Q: The target is an HTH lysR-type domain-containing protein from Gemmatimonadota.

Target sequence: MAPTRPRPRPRPRATSLGAHLKPHHKLWLNWDGAFLMGPRYLRFLDAVDRRGTIRAAGGEVGWSYRTCLNRIREMERVLGAKVLVTTRGGARRGGSRLTPEARRLVKLFETWRREALRQSDVAFRKLLRR

Starting minibinder sequence: MIKFEEGKEYTVKEVKEVLLEIYKEANGDAKKFEKQALKFEEIVDKSGNEEALYFLIRAIDIYLEMFVDEDDPKLDQSIEEFEKFLDQLEN

Backbone model:
């Protein structure tokens, strides 16, 4: 396999780097050292509150109903507390909403993630000016 | 090429072996990996081995959250790196 010899490129200027570079981030929360949730779980839980059922929330994130139940069970196992309240026999079949604790975690993670990304962008743009 | 045995009670070791095959067959395609892994999860779920199911759920979700960009879903690590991830997750 013959090596490729690329042409030398001029050193990019700071403004030129900004046109090409895009930072990426992986953010998730642990609970007592165990994985609790990342952006996929965040989107799912937020969808439960918006859609009102596990099945509809699963559809939004590309998960089967069974996949959703397994993820809920795992979160509850790690957290040691319920994350959903399921309404039975009432106005809605299989209706679900977040527990107050789960809703606080979703809000915390969403707010933290948004602020962390904003601060990261500020820092990155500052470094590009150098 | 990957066939999941219905009714089999998979051990954690066997789950790792199947995940390695799913990773290899996905050939860098993280969406294919996820699809096949979730199908396998349904099989393991039906067997009733909770330890194996728990390991499998964690392996899928932690790997996807840590190593796969949702905007460009690729499996960038080698099979040997993925195997190491699974070994560390078990401990």
């Amino acid at each position: 396999m013959a090596p490729t010899r690329p042409r030398p490129r001029p050193r990019p200027r700071a403004t030129s780097l900004g046109a090409h570079l895009k930072p990426h981030h992986k953010l998730w929360l642990n609970w007592d050292g165990a994985f609790l949730m990342g952006p996929r779980y965040l989107r799912f839980l937020d969808a439960v509150d918006r859609r009102g059922t596990i099945r509809a929330a699963g559809g939004e994130v590309g998960w089967s109903y069974r996949t959703c139940l397994n993820r809920i069970r795992e979160m509850e196992r790690v957290l040691g507390a319920k994350v959903l309240v399921t309404t039975r026999g009432g106005a809605r079949r299989g209706g679900s909403r977040l527990t107050p604790e789960a809703r606080r975690l979703v809000k915390l993670f969403e707010t933290w993630r948004r602020e962390a990304l904003r601060q990261s962008d500020v820092a990155f743009r500052k470094l590009l000016r150098r | 090429m990957i066939k999941f045995e219905e009714g089999k009670e998979y051990t954690v070791k066997e789950v790792k072996e199947v995940l390695l095959e799913i990773y290899k067959e996905a050939n860098g395609d993280a969406k294919k990996f996820e699809k096949q892994a979730l199908k396998f999860e349904e099989i393991v779920d039906k067997s009733g081995n909770e330890e194996a199911l728990y390991f499998l759920i964690r392996a899928i979700d932690i790997y996807l959250e840590m190593f796969v960009d949702e905007d460009d879903p690729k499996l960038d690590q080698s099979i040997e790196e993925f195997e190491k991830f699974l070994d560390q997750l078990e401990n």

A: Every structure and every effect on binding here is a computational prediction, not a measurement.

Q: What happens to binding with Glu50→Phe + Phe67→Met in the binder?

A: Glu50 has no steady target contact, and Phe67 grazes target Lys26. Predicted binding goes down. Met67 takes over binder Val68's backbone hydrogen bond to Lys26, while Phe50 stays off the target, so the contacts leave the decline unexplained.

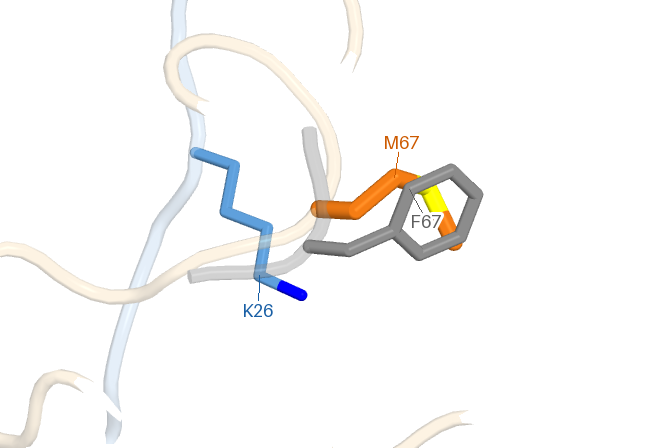
Phe67→Met near target Lys26, with the old side chain gray, the new one orange and the target blue. Here and below, any dashes link polar atoms that lie close in one sampled model; the text counts only contacts that most of the models share.

Q: Would dropping Ile57→Glu + Asp61→Pro + Glu65→Asp mean missing a better binder?

A: Ile57 rests against target Asn70, Arg71 and Glu74; Asp61 bonds to target Tyr41 and Arg71; Glu65 meets target Lys26, Phe35, Gly38 and Arg40. No, predicted binding falls sharply, and no reliable pose emerges. Proline may disrupt helix 3, though its effect isn't isolated.

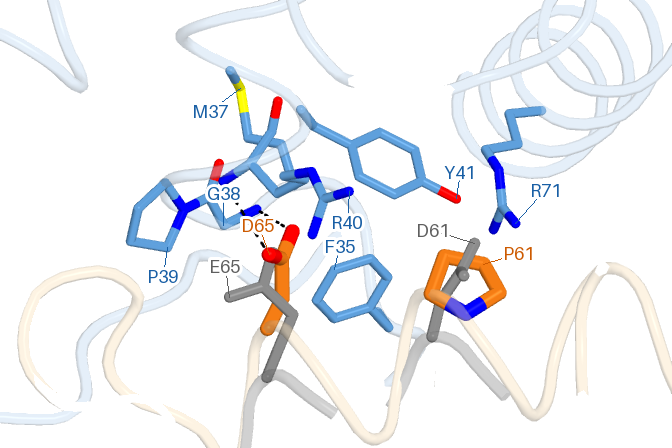
Glu65→Asp + Asp61→Pro beside target Phe35, Arg40, Tyr41 and Arg71.

Q: Before I order Leu64→Phe + Met66→Val, does it hurt binding?

A: Leu64 brushes target Lys26 and Arg40, and Met66 leans on target Trp28. The prediction is essentially neutral, so the start remains the incumbent. The same contacts persist, suggesting that valine is large enough for Trp28.

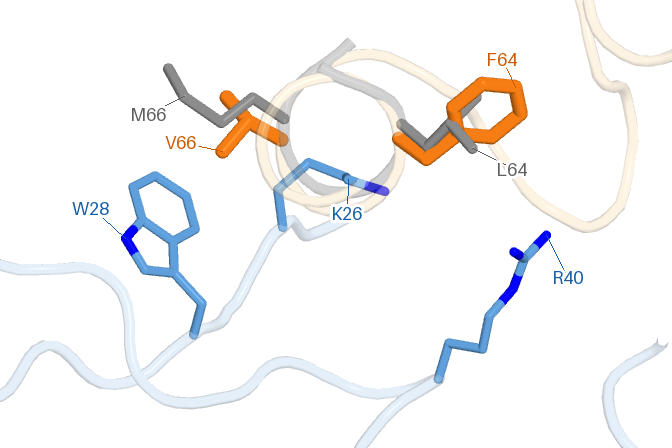
Met66→Val + Leu64→Phe with target Lys26, Trp28 and Arg40.

Q: Will the target be bound less tightly after Ile57→Asp + Ile62→Val?

A: Ile57 covers target Asn70, Arg71 and Glu74, and Ile62 meets target Phe35. Yes, far less tightly, by prediction, with no dependable pose. Both substitutions remove nonpolar surface, which probably weakens packing.

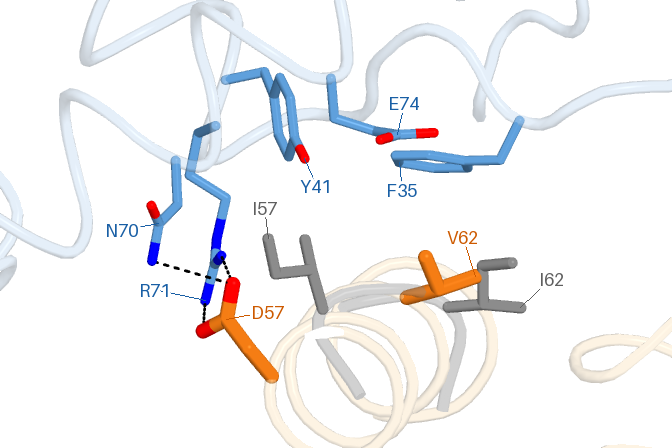
Ile57→Asp + Ile62→Val near target Phe35, Asn70, Arg71 and Glu74.

Q: Would Ile57→Phe + Asp61→Tyr + Glu70→Asp be worth keeping?

A: Ile57 and Asp61 both contact target Arg71, and Glu70 forms a salt bridge with target Arg43. No, computed binding declines steeply. The pose is uncertain, but two aromatic rings may crowd the middle of the interface.

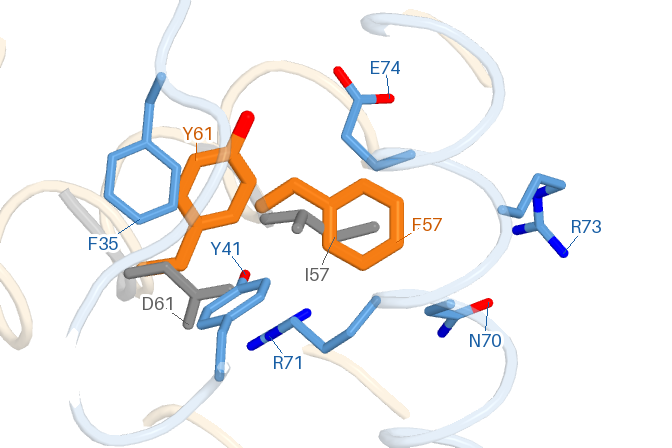
Asp61→Tyr + Ile57→Phe among target Tyr41, Asn70, Arg71 and Glu74.

Q: How does binding respond to Tyr54→Arg + Ile57→Ser + Arg58→His?

A: Tyr54 lies against target Arg77, while Ile57 and Arg58 share target Glu74. It is predicted to drop a long way. Arg54 and His58 both bond to Glu74, and Ser57 hydrogen-bonds to target Asn70 as binder Asp45 loses its bond there. The new polar contacts apparently cannot replace the lost packing.

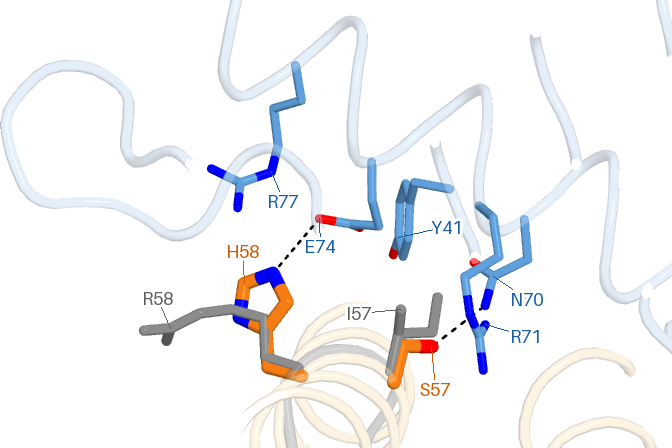
Arg58→His + Ile57→Ser facing target Asn70, Arg71, Glu74 and Arg77.

Q: I'm tempted to skip Tyr54→Arg + Met66→Val. Would I miss a better binder?

A: The old residues touch target Arg77 and Trp28, respectively. Yes, this design is predicted to bind better and becomes the incumbent. Arg54 adds packing against target Glu74, whose negative charge may offset repulsion from Arg77, and Val66 retains Trp28. Binder Glu65 also gains a hydrogen bond to target Tyr41's backbone. Neither substitution appears alone, so the pair shares the credit.

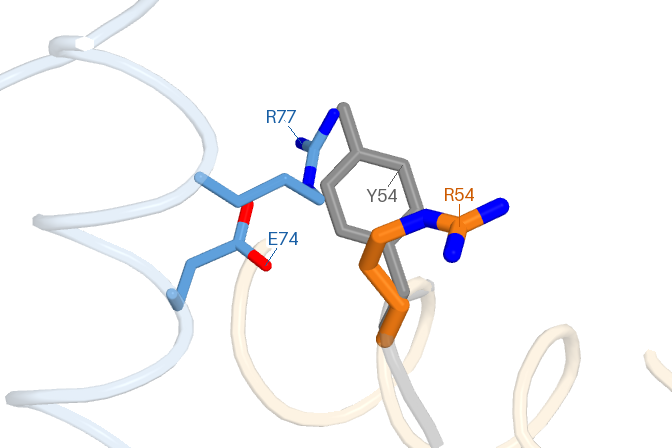
Tyr54→Arg beside target Glu74 and Arg77.

Q: Does Glu42→Asp + Glu70→Asp hurt binding?

A: Glu42 skims target Ser64, and Glu70 pairs with target Arg43. No, it is computed as about neutral, and the incumbent stays. Asp42 brushes target Arg66 and Asp70 keeps the salt bridge, so shorter acids seem adequate.

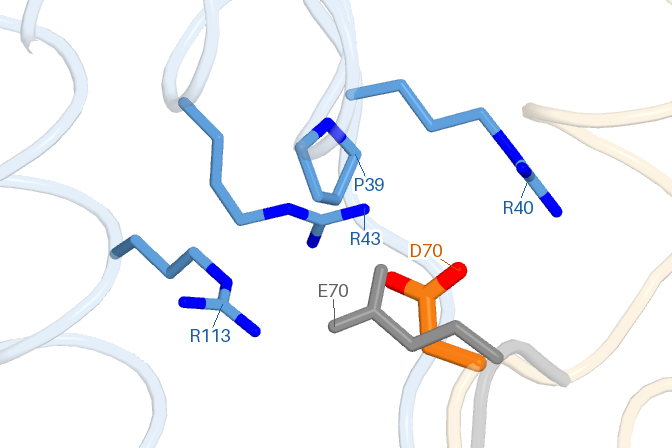
Glu70→Asp near target Pro39, Arg40 and Arg43.

Q: Is the target held less tightly after Glu42→Asp + Leu53→Glu + Asp69→Ser?

A: Glu42 grazes target Ser64, Leu53 grazes target Asn70 and Arg73, and Asp69 hydrogen-bonds to target His24. Yes, the modelled hold weakens. Glu53 bonds to Asn70 and Arg73, but Asp42 has no steady contact and Ser69 loses the His24 bond. That loss, or removing the nonpolar leucine, may outweigh the gains.

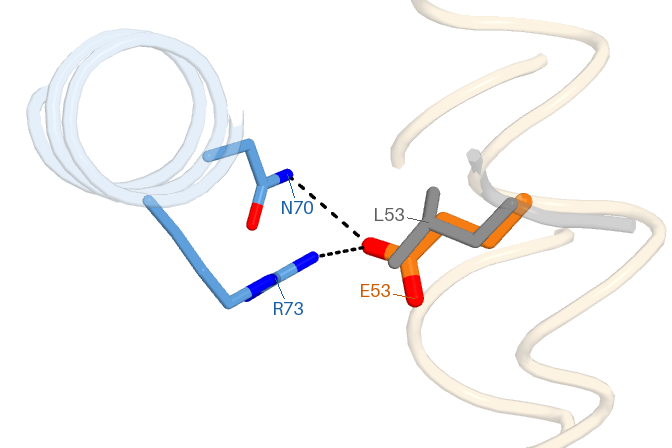
Leu53→Glu with target Asn70 and Arg73.

Q: If Leu64→Ile + Phe67→Leu were adopted, would it be worth keeping?

A: Both old residues lightly touch target Lys26, and Leu64 also skims target Arg40. No, expected binding declines. Leu67 makes a backbone hydrogen bond to Lys26, Ile64 loses contact, and binder Glu65 loses its bond to target Tyr41. The end of helix 3 may sit less well.

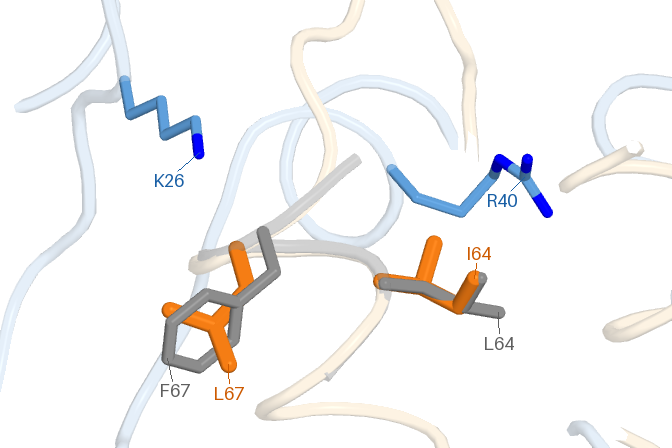
Leu64→Ile + Phe67→Leu near target Lys26 and Arg40.

Q: What happens with Glu42→Met + Val66→Phe?

A: Glu42 just reaches target Ser64, and Val66 rests on target Trp28. Predicted binding stays put, as does the incumbent. Met42 packs against target Arg66 and Phe66 adds target Phe35, but binder Glu65 loses its hydrogen bonds to the target backbone, perhaps cancelling the benefit.

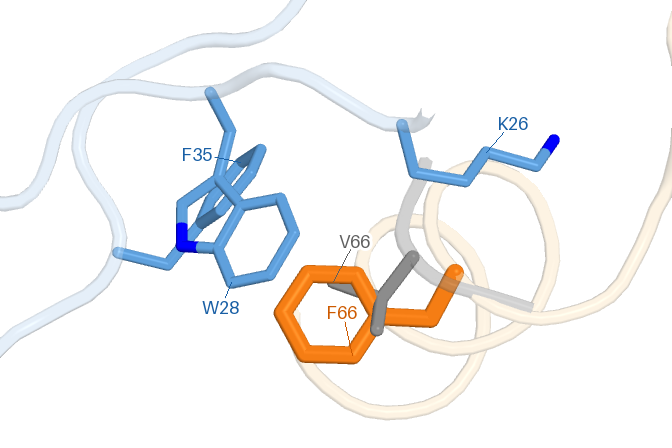
Val66→Phe beside target Lys26, Trp28 and Phe35.

Q: Would leaving out Ile57→Arg + Arg58→Tyr + Ile60→Trp cost me a better binder?

A: Ile57 sits against target Asn70 and Arg71, Arg58 meets target Glu74, and Ile60 grazes Arg71. No, predicted binding is much worse, without a trustworthy pose. Added bulk and a positive charge beside Arg71 are plausible causes.

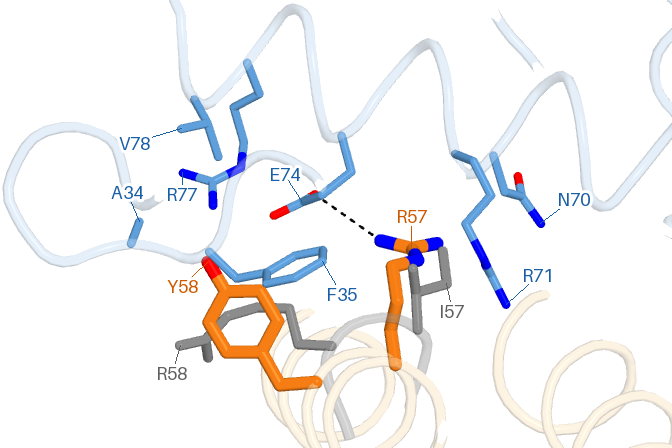
Ile57→Arg + Arg58→Tyr among target Asn70, Arg71, Glu74 and Arg77.

Q: Before Leu38→Val + Glu41→Val + Val68→Ile goes on the order sheet, does it hurt?

A: Leu38 skims target Trp63, Thr67 and Arg71, Glu41 bonds to target Asn70 and Arg71, and Val68 has a backbone bond to target Lys26. Yes, computed binding suffers badly. All three replacements make only glancing contact, and losing Glu41's salt bridge and hydrogen bond probably contributes.

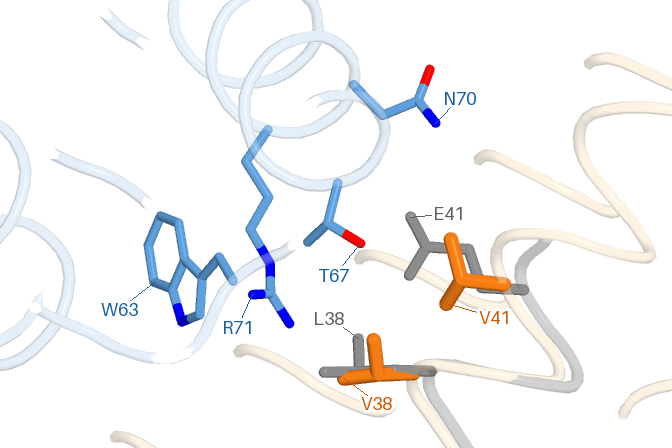
Glu41→Val + Leu38→Val near target Trp63, Thr67, Asn70 and Arg71.

Q: Will binding be looser after Glu41→Tyr + Asp45→Ala?

A: These acids pair with target Arg71 and Arg66, respectively, and both hydrogen-bond to target Asn70. Yes, it is predicted to be far looser, with no clear pose. Helix 2 likely needs negative charge opposite those arginines.

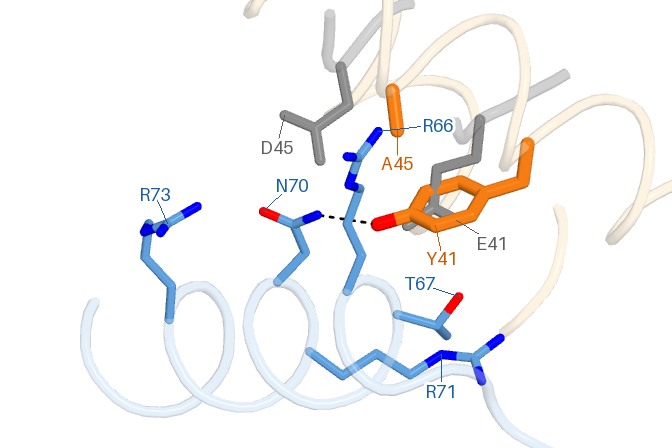
Glu41→Tyr + Asp45→Ala facing target Arg66, Asn70 and Arg71.

Q: Is Leu53→Phe + Glu65→Tyr worth adopting?

A: Leu53 brushes target Asn70 and Arg73, while Glu65 hydrogen-bonds to the backbone of target Arg40 and Tyr41. No, modelled binding declines. Phe53 packs against Asn70, and Tyr65 contacts target Arg40 and Trp63 without those backbone bonds. A carboxylate probably suits the exposed amides at the start of that target helix better.

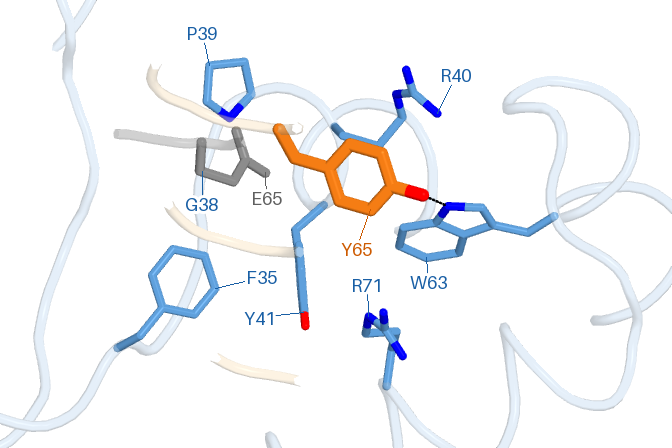
Glu65→Tyr with target Phe35, Arg40, Tyr41 and Trp63.

Q: What does Glu6→Lys + Val18→Ile + Val68→Gly do to binding?

A: Only Val68 steadily touches the target, through its backbone bond to Lys26. Predicted binding goes down. Gly68 keeps that bond, so the contacts offer no explanation; a floppier loop is one possibility.

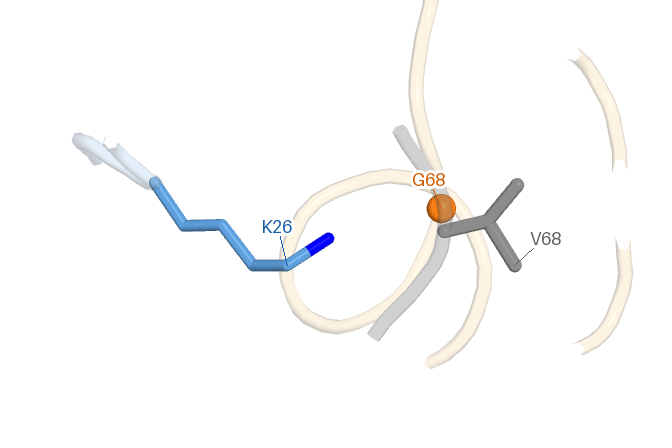
Val68→Gly beside target Lys26.

Q: I'm tempted to drop Glu25→Asp + Ile57→Val + Asp61→Ser. Would I miss a better binder?

A: Glu25 is off the interface, Ile57 meets target Asn70 and Arg71, and Asp61 bonds to target Tyr41 and Arg71. Yes, predicted binding improves, making this the incumbent. Asp25 stays clear of the target, Val57 keeps Asn70, and Ser61 hydrogen-bonds to Tyr41 and Arg71. Binder Arg54 gains a salt bridge to target Glu74, and binder Val66 reaches target Phe35. Smaller side chains may let helix 3 settle better, though no single substitution can be credited.

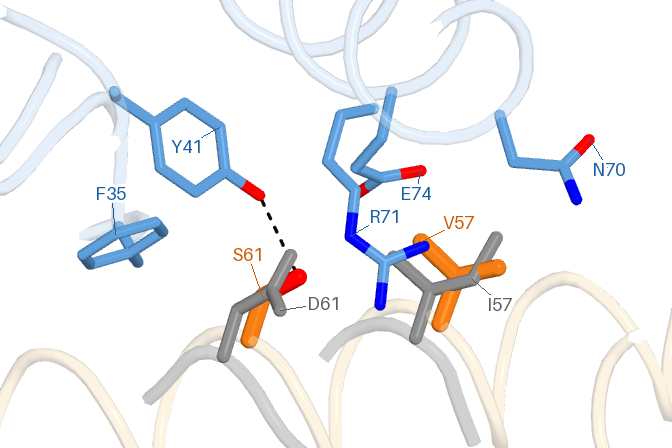
Asp61→Ser + Ile57→Val near target Tyr41, Asn70 and Arg71.

Q: Does Asp69→Glu + Glu70→Gln hurt binding?

A: Asp69 hydrogen-bonds to target His24, and Glu70 now pairs with target Arg40 and Arg43. No, the prediction is essentially neutral, and the incumbent stands. Glu69 instead packs against target Lys26 and Gln70 against target Pro39, suggesting that these loop bonds are replaceable.

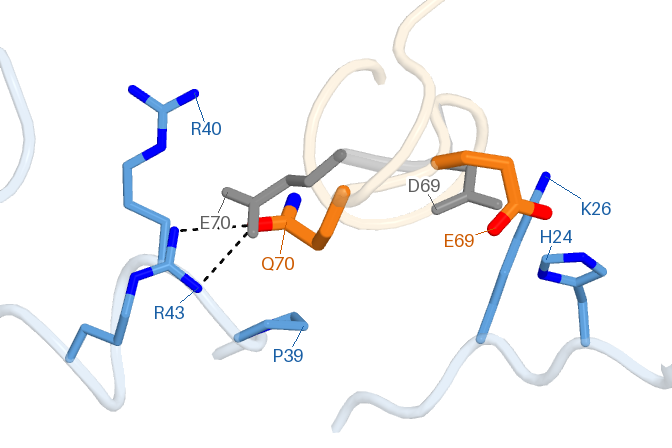
Glu70→Gln + Asp69→Glu with target His24, Lys26, Pro39, Arg40 and Arg43.

Q: Which design is best overall?

A: The one carrying Glu25→Asp + Tyr54→Arg + Ile57→Val + Asp61→Ser + Met66→Val. It is predicted to bind far better than the start, with a confidently modelled interface.

Its sequence: MIKFEEGKEYTVKEVKEVLLEIYKDANGDAKKFEKQALKFEEIVDKSGNEEALRFLVRAISIYLEVFVDEDDPKLDQSIEEFEKFLDQLEN

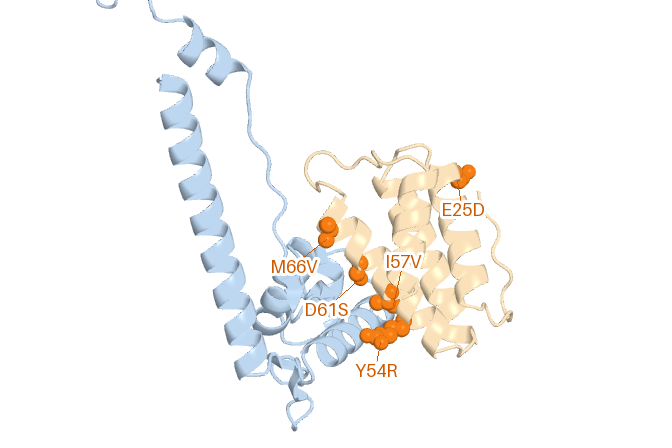
The final complex, with the target pale blue, the binder pale orange and side chains that differ from the start as orange spheres.

Q: What does this target want from a binder?

A: The predictions favor acids at binder positions 41 and 45, facing target Arg66, Asn70 and Arg71, and arginines at 54 and 58, pairing with target Glu74. In the middle of helix 3 they favor compact residues: nonpolar Val57 and hydrogen-bonding Ser61. Hydrophobic side chains at 62 and 66 cover target Phe35 and Trp28, while Glu65 anchors to the target backbone around Arg40. Binder positions 42, 66 and 70 appear to allow some variety.

Because substitutions come in groups, individual effects remain inferences. Still, the predictions disfavor charged, polar or aromatic residues at 57, proline or tyrosine at 61, replacing Glu65, and removing the acids at 41 and 45.